The target is the antibiotic biosynthesis monooxygenase from Nocardioides immobilis.

Target sequence: MSSPTPPEAPRTVSRGAASEAERVPALVGGGSSAAHQPRAHRRALDAHSSQGRNGMSVLVMVTITPKPECLDELTEKLQSAISAFHAEPGCDLYALHRTEDQIVAIERWRDADAFRAHQGGDAARSGAAMMAGKLARSPELQLLQALPAGDPAKGAVRP

Starting minibinder: SLKERAQELLVDAILELNDRDPDEEVEGYVKITKDGKPLKLKKFKVGSKLSLVEDENGDYYIKIE

Structure prediction before any mutation:
């Protein structure tokens, strides 16, 4: 399995992301673009902000929609693959759920590097291969931001 | 491979969203042609459903819903 990086034109104002180019990836948004930042003096070095965000956990919901005749098979195969996902460095959570016609995973990865390594790793390639030809549509990914509340064991997805 | 390069585009988009506040929009390239060129900037935000789709010409794009 290989993961050649797609050629991505440099994003400018944002940065800290994996894009490169003449700006740091230059970066998106003012935050990262901090071309002018009236900050607390100590925090005038707010360049750390984008790096802190890149070190933040990544929480995603993945929805898989098998062809109806493949739903039970893919459910079982994904359940069997879970130990490989859990063994990946930085996998804080990989929890499968299903509805009547979809399989839904909630995943938390320790940081951006862990998420990228998972997406380019052998277990993810094997998962994609097992699903090839068996989906009614491509898997859908949604980035989630946690809203922790109450008891962390009950009100957060892997704090 | 072209599909792997396109997958990296999807990963980059997710990670760009992870850098943002929930109400911010980002722009990112959402298409890569069969010769590897990224095209077509689109805006998307936290909560968007992103999927990688191959079109009939062999190009890949990120579908945003």
């Amino acid at each position: 399995m290989s993961s050649p990086t797609p050629p991505e034109a440099p994003r400018t104002v944002s940065r800290g992301a994996a894009s490169e180019a003449e700006r740091v990836p230059a970066l998106v948004g003012g935050g990262s673009s901090a071309a002018h930042q009236p900050r607390a003096h100590r925090r005038a070095l707010d360049a750390h902000s984008s790096q802190g965000r890149n070190g933040m956990s990544v929480l995603v919901m993945v929805t898989i929609t098998p062809k109806p005749e493949c739903l039970d098979e893919l459910t079982e195969k994904l359940q069997s693959a879970i130990s490989a996902f859990h063994a990946e460095p930085g996998c804080d959570l990989y929890a499968l759920h299903r509805t009547e016609d979809q399989i839904v995973a909630i995943e938390r990865w320790r940081d951006a590097d862990a998420f990228r390594a998972h997406q380019g790793g052998d277990a993810a390639r094997s998962g994609a291969a097992m699903m090839a030809g068996k989906l009614a549509r491509s898997p859908e990914l949604q980035l989630l931001q946690a809203l922790p509340a109450g008891d962390p064991a009950k009100g957060a997805v892997r704090p | 491979s072209l599909k792997e390069r396109a997958q990296e585009l999807l990963v980059d988009a997710i990670l760009e969203l992870n850098d943002r506040d929930p109400d911010e929009e980002v722009e990112g390239y959402v298409k890569i042609t069969k010769d590897g060129k990224p095209l077509k900037l689109k805006k998307f935000k936290v909560g968007s459903k992103l999927s990688l789709v191959e079109d009939e010409n062999g190009d890949y794009y990120i579908k945003i819903e």

Every structure and binding outcome here comes from computation rather than experiment.

## Round 1: E4D

Problem: The starting design is our template, the design each swap is made on and compared with. Binder E4, in the first helix, forms a salt bridge with target R125. Would you expect E4D to be a gain or a loss for binding?

Solution: Seemingly neither; the prediction is a wash. Aspartate keeps the negative charge but has a shorter reach, and D4 makes no steady target contact in the shifted pose. The salt bridge appears dispensable, so the template stays.

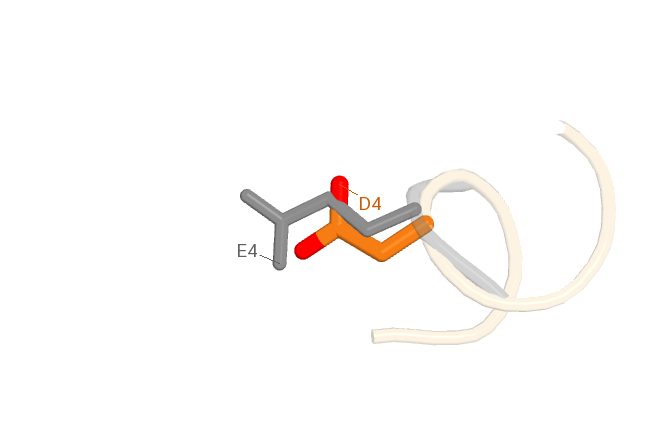
E4D with the old binder laid onto the new pose, the old side chain gray and the new one orange; target residues, blue in these close-ups, are too distant to be drawn. In every panel, a dashed line is a polar contact in that particular model; the text counts only contacts that most of the models share.

## Round 2: D21V

Problem: Binder D21 sits in the loop after the first helix and only grazes target Q145. Is D21V a predicted improvement over the template?

Solution: No, it is on par and is not kept. The pose shifts, and valine brushes target Q145 just as lightly. With so little contact, it probably matters little whether this side chain is charged or hydrophobic.

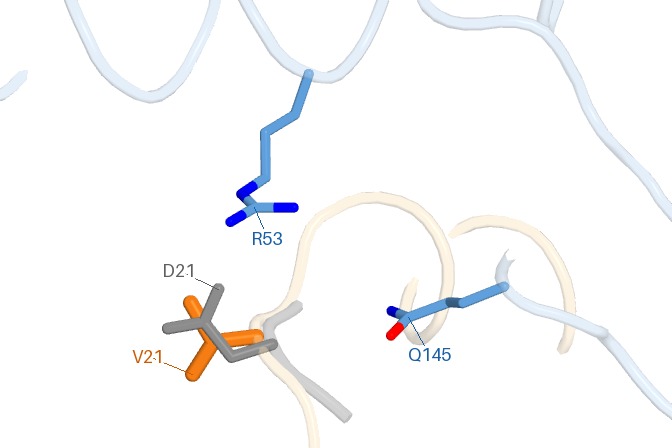
D21V, shown with target R53 and Q145.

## Round 3: E27A

Problem: Binder E27, on the first strand, has no lasting contact with the target. Does E27A weaken the modelled interaction?

Solution: No, it is essentially unaffected. The pose shifts, but alanine makes no steady contact either, so trimming this side chain seems to remove nothing the interface is using. The template keeps E27.

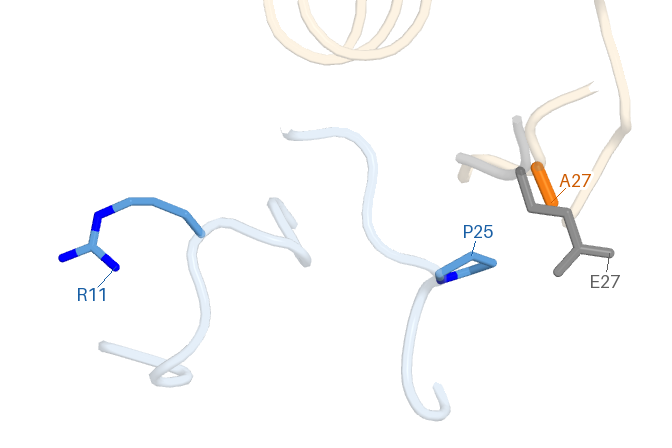
E27A, shown with target R11 and P25.

## Round 4: K49Y

Problem: Binder K49, on the fourth strand, packs against target Q142. Is K49Y likely to be a gain or a loss for binding?

Solution: A predicted loss, so K49 stays. Tyrosine still rests on target Q142, but the binder adopts a different pose. A rigid ring may fit less easily here than lysine's flexible chain, though the retained contact does not settle the cause.

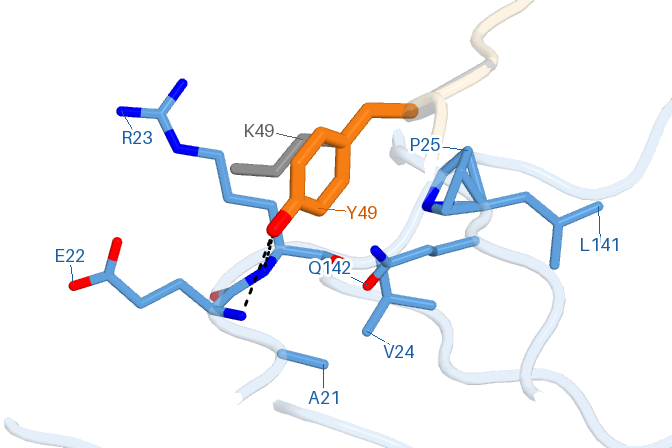
K49Y with the old binder laid onto the new pose, shown with target A21 through P25, L141 and Q142.

## Round 5: A6K

Problem: Binder A6 lies in the first helix, without any steady target contact. Is A6K expected to improve on the template?

Solution: No, it is a predicted step backward and is dropped. Lysine adds length and positive charge, finds no lasting partner, and the pose shifts. The contacts do not explain this loss.

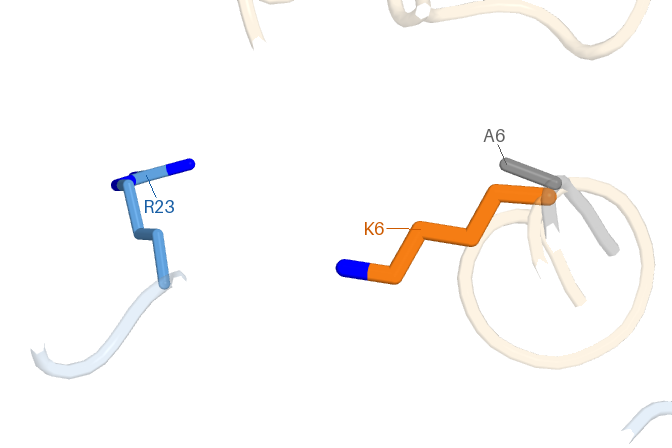
A6K with the old binder laid onto the new pose, shown with target R23.

## Round 6: L15W

Problem: Binder L15, in the first helix, packs against A112 and F115 on a target helix. Does L15W weaken the computed interaction?

Solution: Yes, it weakens it, and L15 stays. Tryptophan keeps the contact with target A112 but loses F115, and the binder sits in a different pose. This hydrophobic patch probably suits leucine's size and cannot take the much larger ring in the same arrangement.

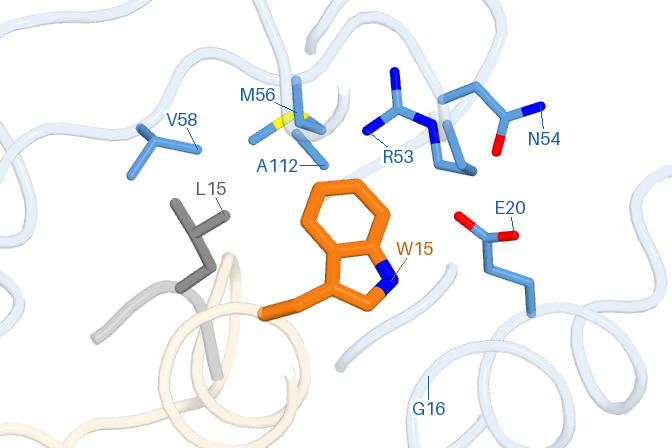
L15W, shown with target residues including R53, M56, V58 and A112.

## Round 7: L52Y

Problem: Binder L52, on the fourth strand, hydrogen-bonds through its backbone to target S138. In your view, is L52Y a gain or a loss for binding?

Solution: Seemingly a loss, as modelled, so it is set aside. The backbone bond survives, but the pose is different. Tyrosine's bulk may disturb how the strand sits, although the contacts show no direct cause.

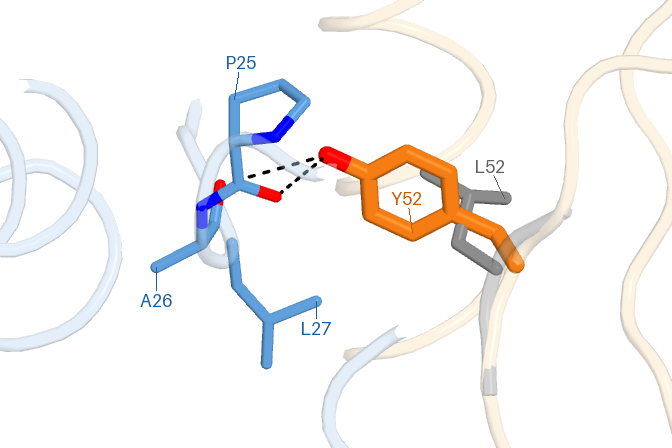
L52Y with the old binder laid onto the new pose, shown with target P25, A26 and L27.

## Round 8: R5I+I32M

Problem: Neither binder R5, in the first helix, nor binder I32, on the first strand, touches the target steadily. Is R5I+I32M a predicted improvement?

Solution: No, it is level with the template, which stays. Neither new side chain finds a steady partner, which probably explains the indifference. The pose shifts and binder K49 picks up packing on target E140, with no evident benefit.

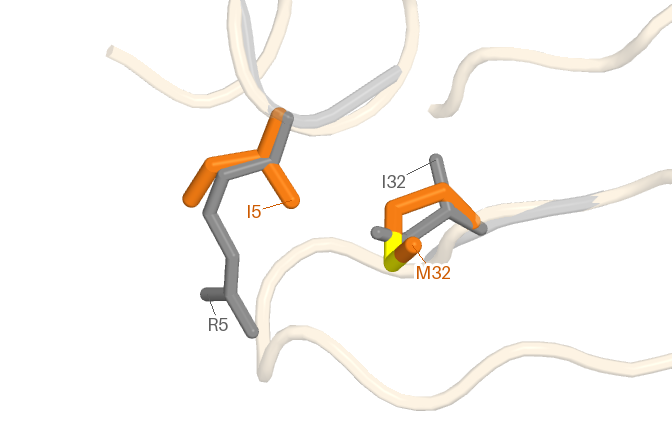
R5I+I32M with the old binder laid onto the new pose and no target residue near enough to be drawn.

## Round 9: R20K

Problem: Binder R20, in the loop after the first helix, hydrogen-bonds to target S32 and, through its backbone, to target Q145. Does R20K weaken the predicted interaction?

Solution: No, it is about the same, and R20 stays. In the shifted pose, lysine loses the bond to target S32 but retains the backbone bond and the positive charge. The S32 contact therefore seems to contribute little.

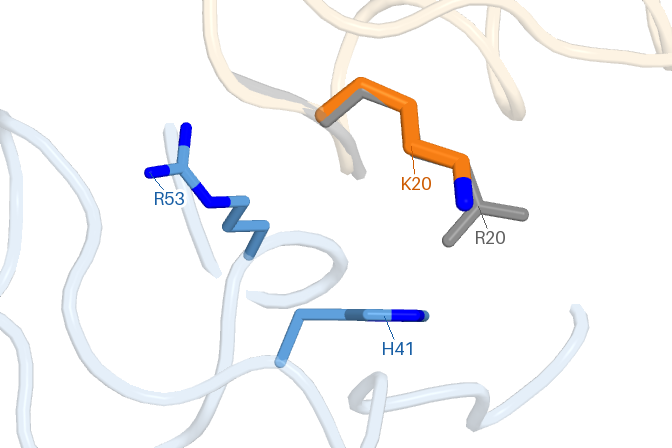
R20K with the old binder laid onto the new pose, shown with target H41 and R53.

## Round 10: S48T+L50R

Problem: Binder S48, in the loop before the fourth strand, grazes target L141 and Q142. Binder L50, on that strand, shares a backbone-to-backbone hydrogen bond with target L141. Is S48T+L50R a gain or a loss for binding?

Solution: The prediction is a loss, and both swaps are dropped. Threonine also brushes target L143, and R50 keeps the backbone bond. As the pose shifts, binder L15 gains target V58, but binder L10, N18 and R20 lose target L141, V58 and Q145, respectively. A charge beside hydrophobic target L141 may be unwelcome, but the two swaps cannot be separated.

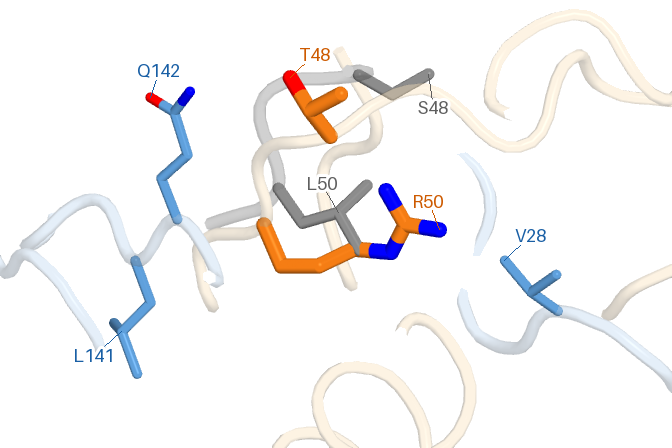
S48T+L50R with the old binder laid onto the new pose, shown with target V28, L141 and Q142.

## Round 11: L50F

Problem: Binder L50 pairs its backbone with that of target L141, on a target strand. Is L50F an improvement over the template for binding?

Solution: Yes, a predicted improvement, and it becomes the template. The backbone bond persists while the pose shifts, bringing binder D19 against target M56 and taking binder L10 off target L141. Phenylalanine gains no target contact of its own, so its flat, hydrophobic ring may help indirectly by changing how the strand is seated.

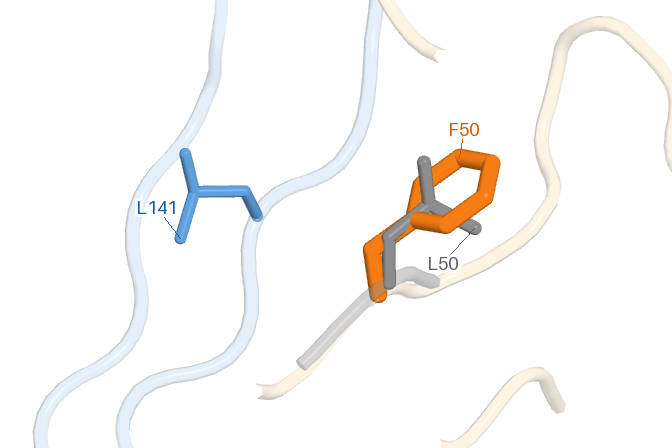
L50F, shown with target L141.

## Round 12: L15Q+F50H

Problem: Binder L15 packs on target A112 and F115, while binder F50 makes the backbone bond to target L141. Does L15Q+F50H weaken the modelled interaction?

Solution: Yes, severely, and the template stands. The binder can no longer be placed on the target with confidence, so there are no new contacts to read. Both swaps put polar groups in place of hydrophobic ones, which would plausibly be costly to bury. Either or both could be responsible.

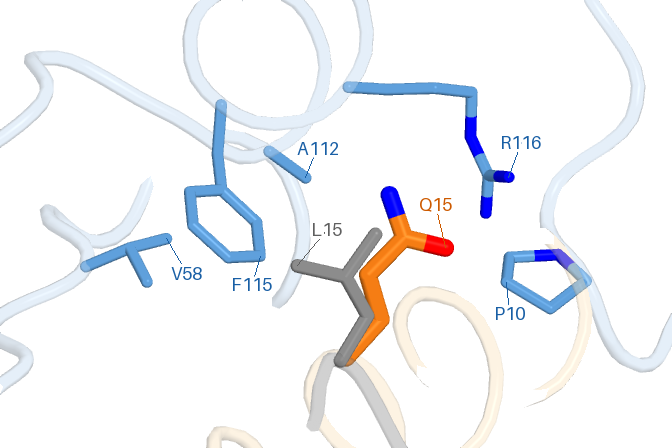
L15Q, with the variant laid onto the earlier pose, shown with target P10, V58, A112, F115 and R116.

## Round 13: E4D+E16F

Problem: In this template, binder E4 only grazes target R125, and binder E16, further along the first helix, only grazes target R11. Would you call E4D+E16F a gain or a loss for binding?

Solution: A predicted gain, and both swaps enter the template. D4 still just brushes target R125, whereas F16 packs on target P10 and R11. The pose shifts and more of the binder meets this N-terminal loop of the target: binder E25 pairs backbones with target V13, binder V26 packs on target T12, and binder E27 forms a salt bridge with target R11.

Aromatic rings pack well against proline and arginine. Since E4D alone was neutral in round 1, F16 is the likelier contributor, though that test used an earlier template.

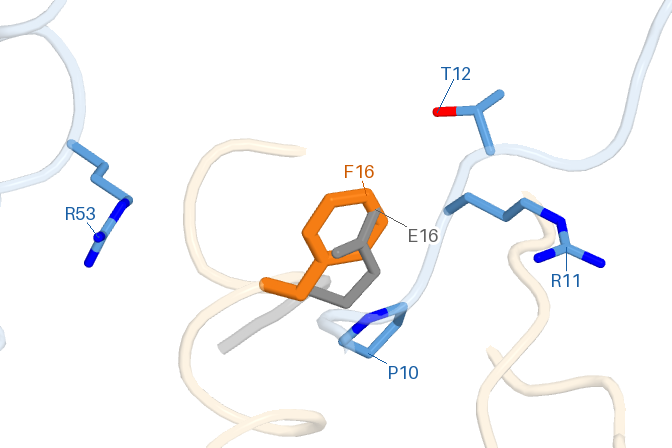
E16F, shown with target P10, R11, T12 and R53.

## Round 14: Q7V+E24S

Problem: Binder Q7, in the first helix, hydrogen-bonds to target Q119, and binder E24, in a loop, lightly touches target T12. Is Q7V+E24S expected to improve on the template?

Solution: No, it is a large predicted step backward and is discarded. Valine packs on target Q119 but has no side-chain group for hydrogen bonding, serine makes no steady contact, and the pose is different. The lost hydrogen bond is a plausible cause, but neither swap is tested alone.

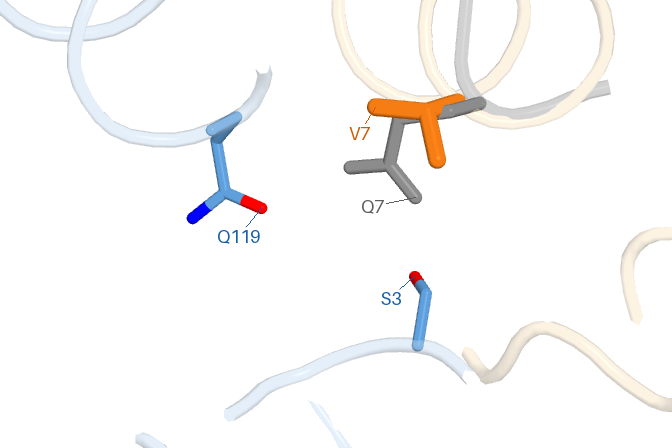
Q7V with the old binder laid onto the new pose, shown with target S3 and Q119.

## Round 15: V46I

Problem: Binder V46, in the loop leading to the fourth strand, packs against target Q145. Does V46I weaken the computed interaction?

Solution: Yes, it does, so V46 stays. Isoleucine only skims target L143 and Q145. In the shifted pose, binder D19 gains target R53 and N54, and binder F44 gains target L27. However, binder F16 leaves target P10 and R11, and binder R20 loses its backbone bond to target Q145. The extra carbon may be enough to unsettle a close fit.

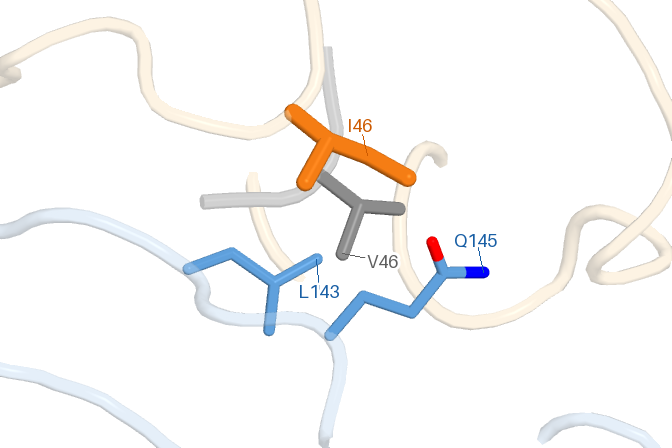
V46I with the old binder laid onto the new pose, shown with target L143 and Q145.

## Round 16: F50I

Problem: Binder F50 holds the backbone-to-backbone bond with target L141. Do you expect F50I to be a gain or a loss for binding?

Solution: A large loss, by the prediction, and F50 stays. Isoleucine preserves the bond, yet the pose is different. Leucine, phenylalanine and isoleucine are all hydrophobic and all make this bond, so shape probably separates them. Isoleucine branches right beside the backbone, which may seat the strand differently.

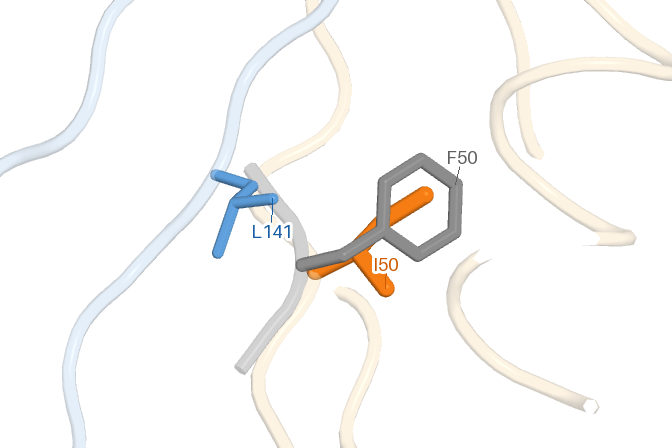
F50I with the old binder laid onto the new pose, shown with target L141.

## Round 17: N18V

Problem: Binder N18, just past the first helix, hydrogen-bonds to the backbone of target S57 and packs on target V58 and L143. Is N18V a predicted improvement over the template?

Solution: Yes, an improvement, and it is carried forward. V18 packs on target M56 and L143 and hydrogen-bonds through its backbone to target R53. A small nonpolar side chain probably suits these hydrophobic neighbors better than an amide.

Elsewhere, binder D12 and E27 gain packing on target P10 and R11, respectively. The gain comes despite binder R20 nearing the like-charged target R53, binder P22 leaving target Q145, and binder E25 losing its backbone bond to target V13.

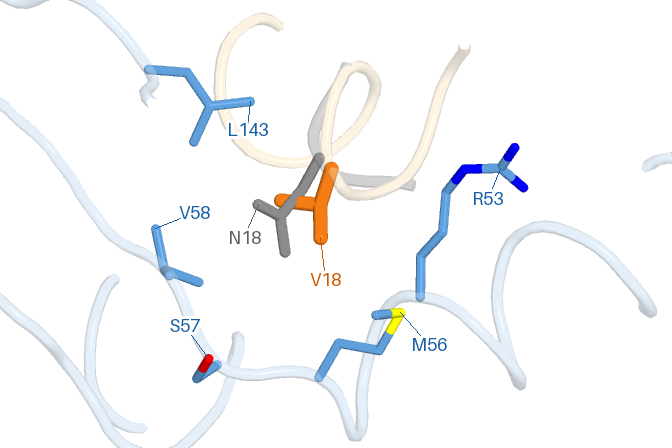
N18V, shown with target R53, M56, S57, V58 and L143.

## Round 18: G28Q

Problem: Binder G28, on the first strand, makes glancing contact with target P10. Does G28Q weaken the predicted interaction?

Solution: Yes, greatly, and G28 stays. Glutamine finds no steady partner and the pose shifts. Binder L9 and P38 lose target E8, and binder D12 loses target P10. Having no side chain, glycine probably leaves room for the target's loop to lie close.

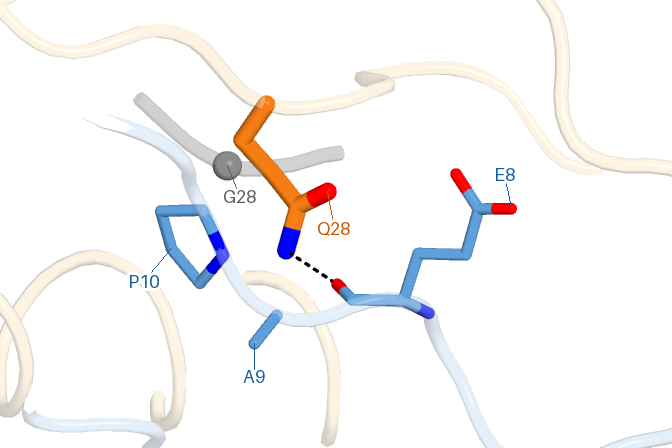
G28Q, shown with target E8, A9 and P10.

## Round 19: F16A

Problem: Binder F16, in the first helix, packs against target P10 and R11. Is F16A a gain or a loss for binding, in your view?

Solution: Seemingly a loss, as computed, so F16 stays. Alanine makes no steady contact. As the pose shifts, binder L15 gains target V58, but binder L9, D12 and E27 lose packing on target E8, P10 and R11, respectively. This suggests that the ring helps hold the target's N-terminal loop against the binder.

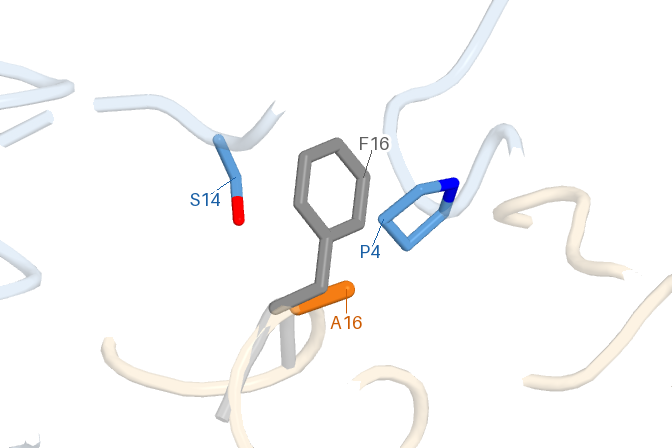
F16A with the old binder laid onto the new pose, shown with target P4 and S14.

## What the predictions favor

The best design is the template from round 17, carrying E4D+E16F+N18V+L50F. It is predicted to bind far better than the starting design, with a confidently modelled interface.

Final minibinder: SLKDRAQELLVDAILFLVDRDPDEEVEGYVKITKDGKPLKLKKFKVGSKFSLVEDENGDYYIKIE

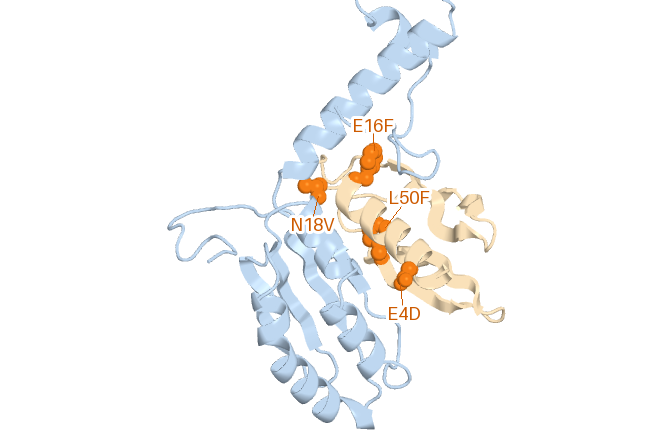
The whole final complex, with the target pale blue, the binder pale orange and the side chains that differ from the start as orange spheres.

The predictions favor a hydrophobic face on the binder's first helix. Binder V11, I14 and L15 cover target F115, with leucine preferred over tryptophan at 15, and the small, nonpolar V18 extends this face to target M56 and L143. Alongside, binder Q7 hydrogen-bonds to target Q119 and binder D12 forms a salt bridge with target R116. Binder D4 also reaches target R125 in the final model, though that bridge seemed dispensable earlier.

Along target residues 138 to 142, the models favor backbone hydrogen bonds from binder G47, F50 and L52. Side-chain shape still seems to matter: phenylalanine does best of those tried at binder position 50, and valine beats isoleucine at 46. Against the target's N-terminal loop, they favor an aromatic ring at binder position 16 and glycine at 28, with binder E27 pairing with target R11.

The predictions argue most strongly against isoleucine at binder position 50, glutamine at 28, and the pairs L15Q+F50H and Q7V+E24S. They also disfavor tyrosine at 49 or 52, lysine at 6, alanine at 16 and the pair S48T+L50R.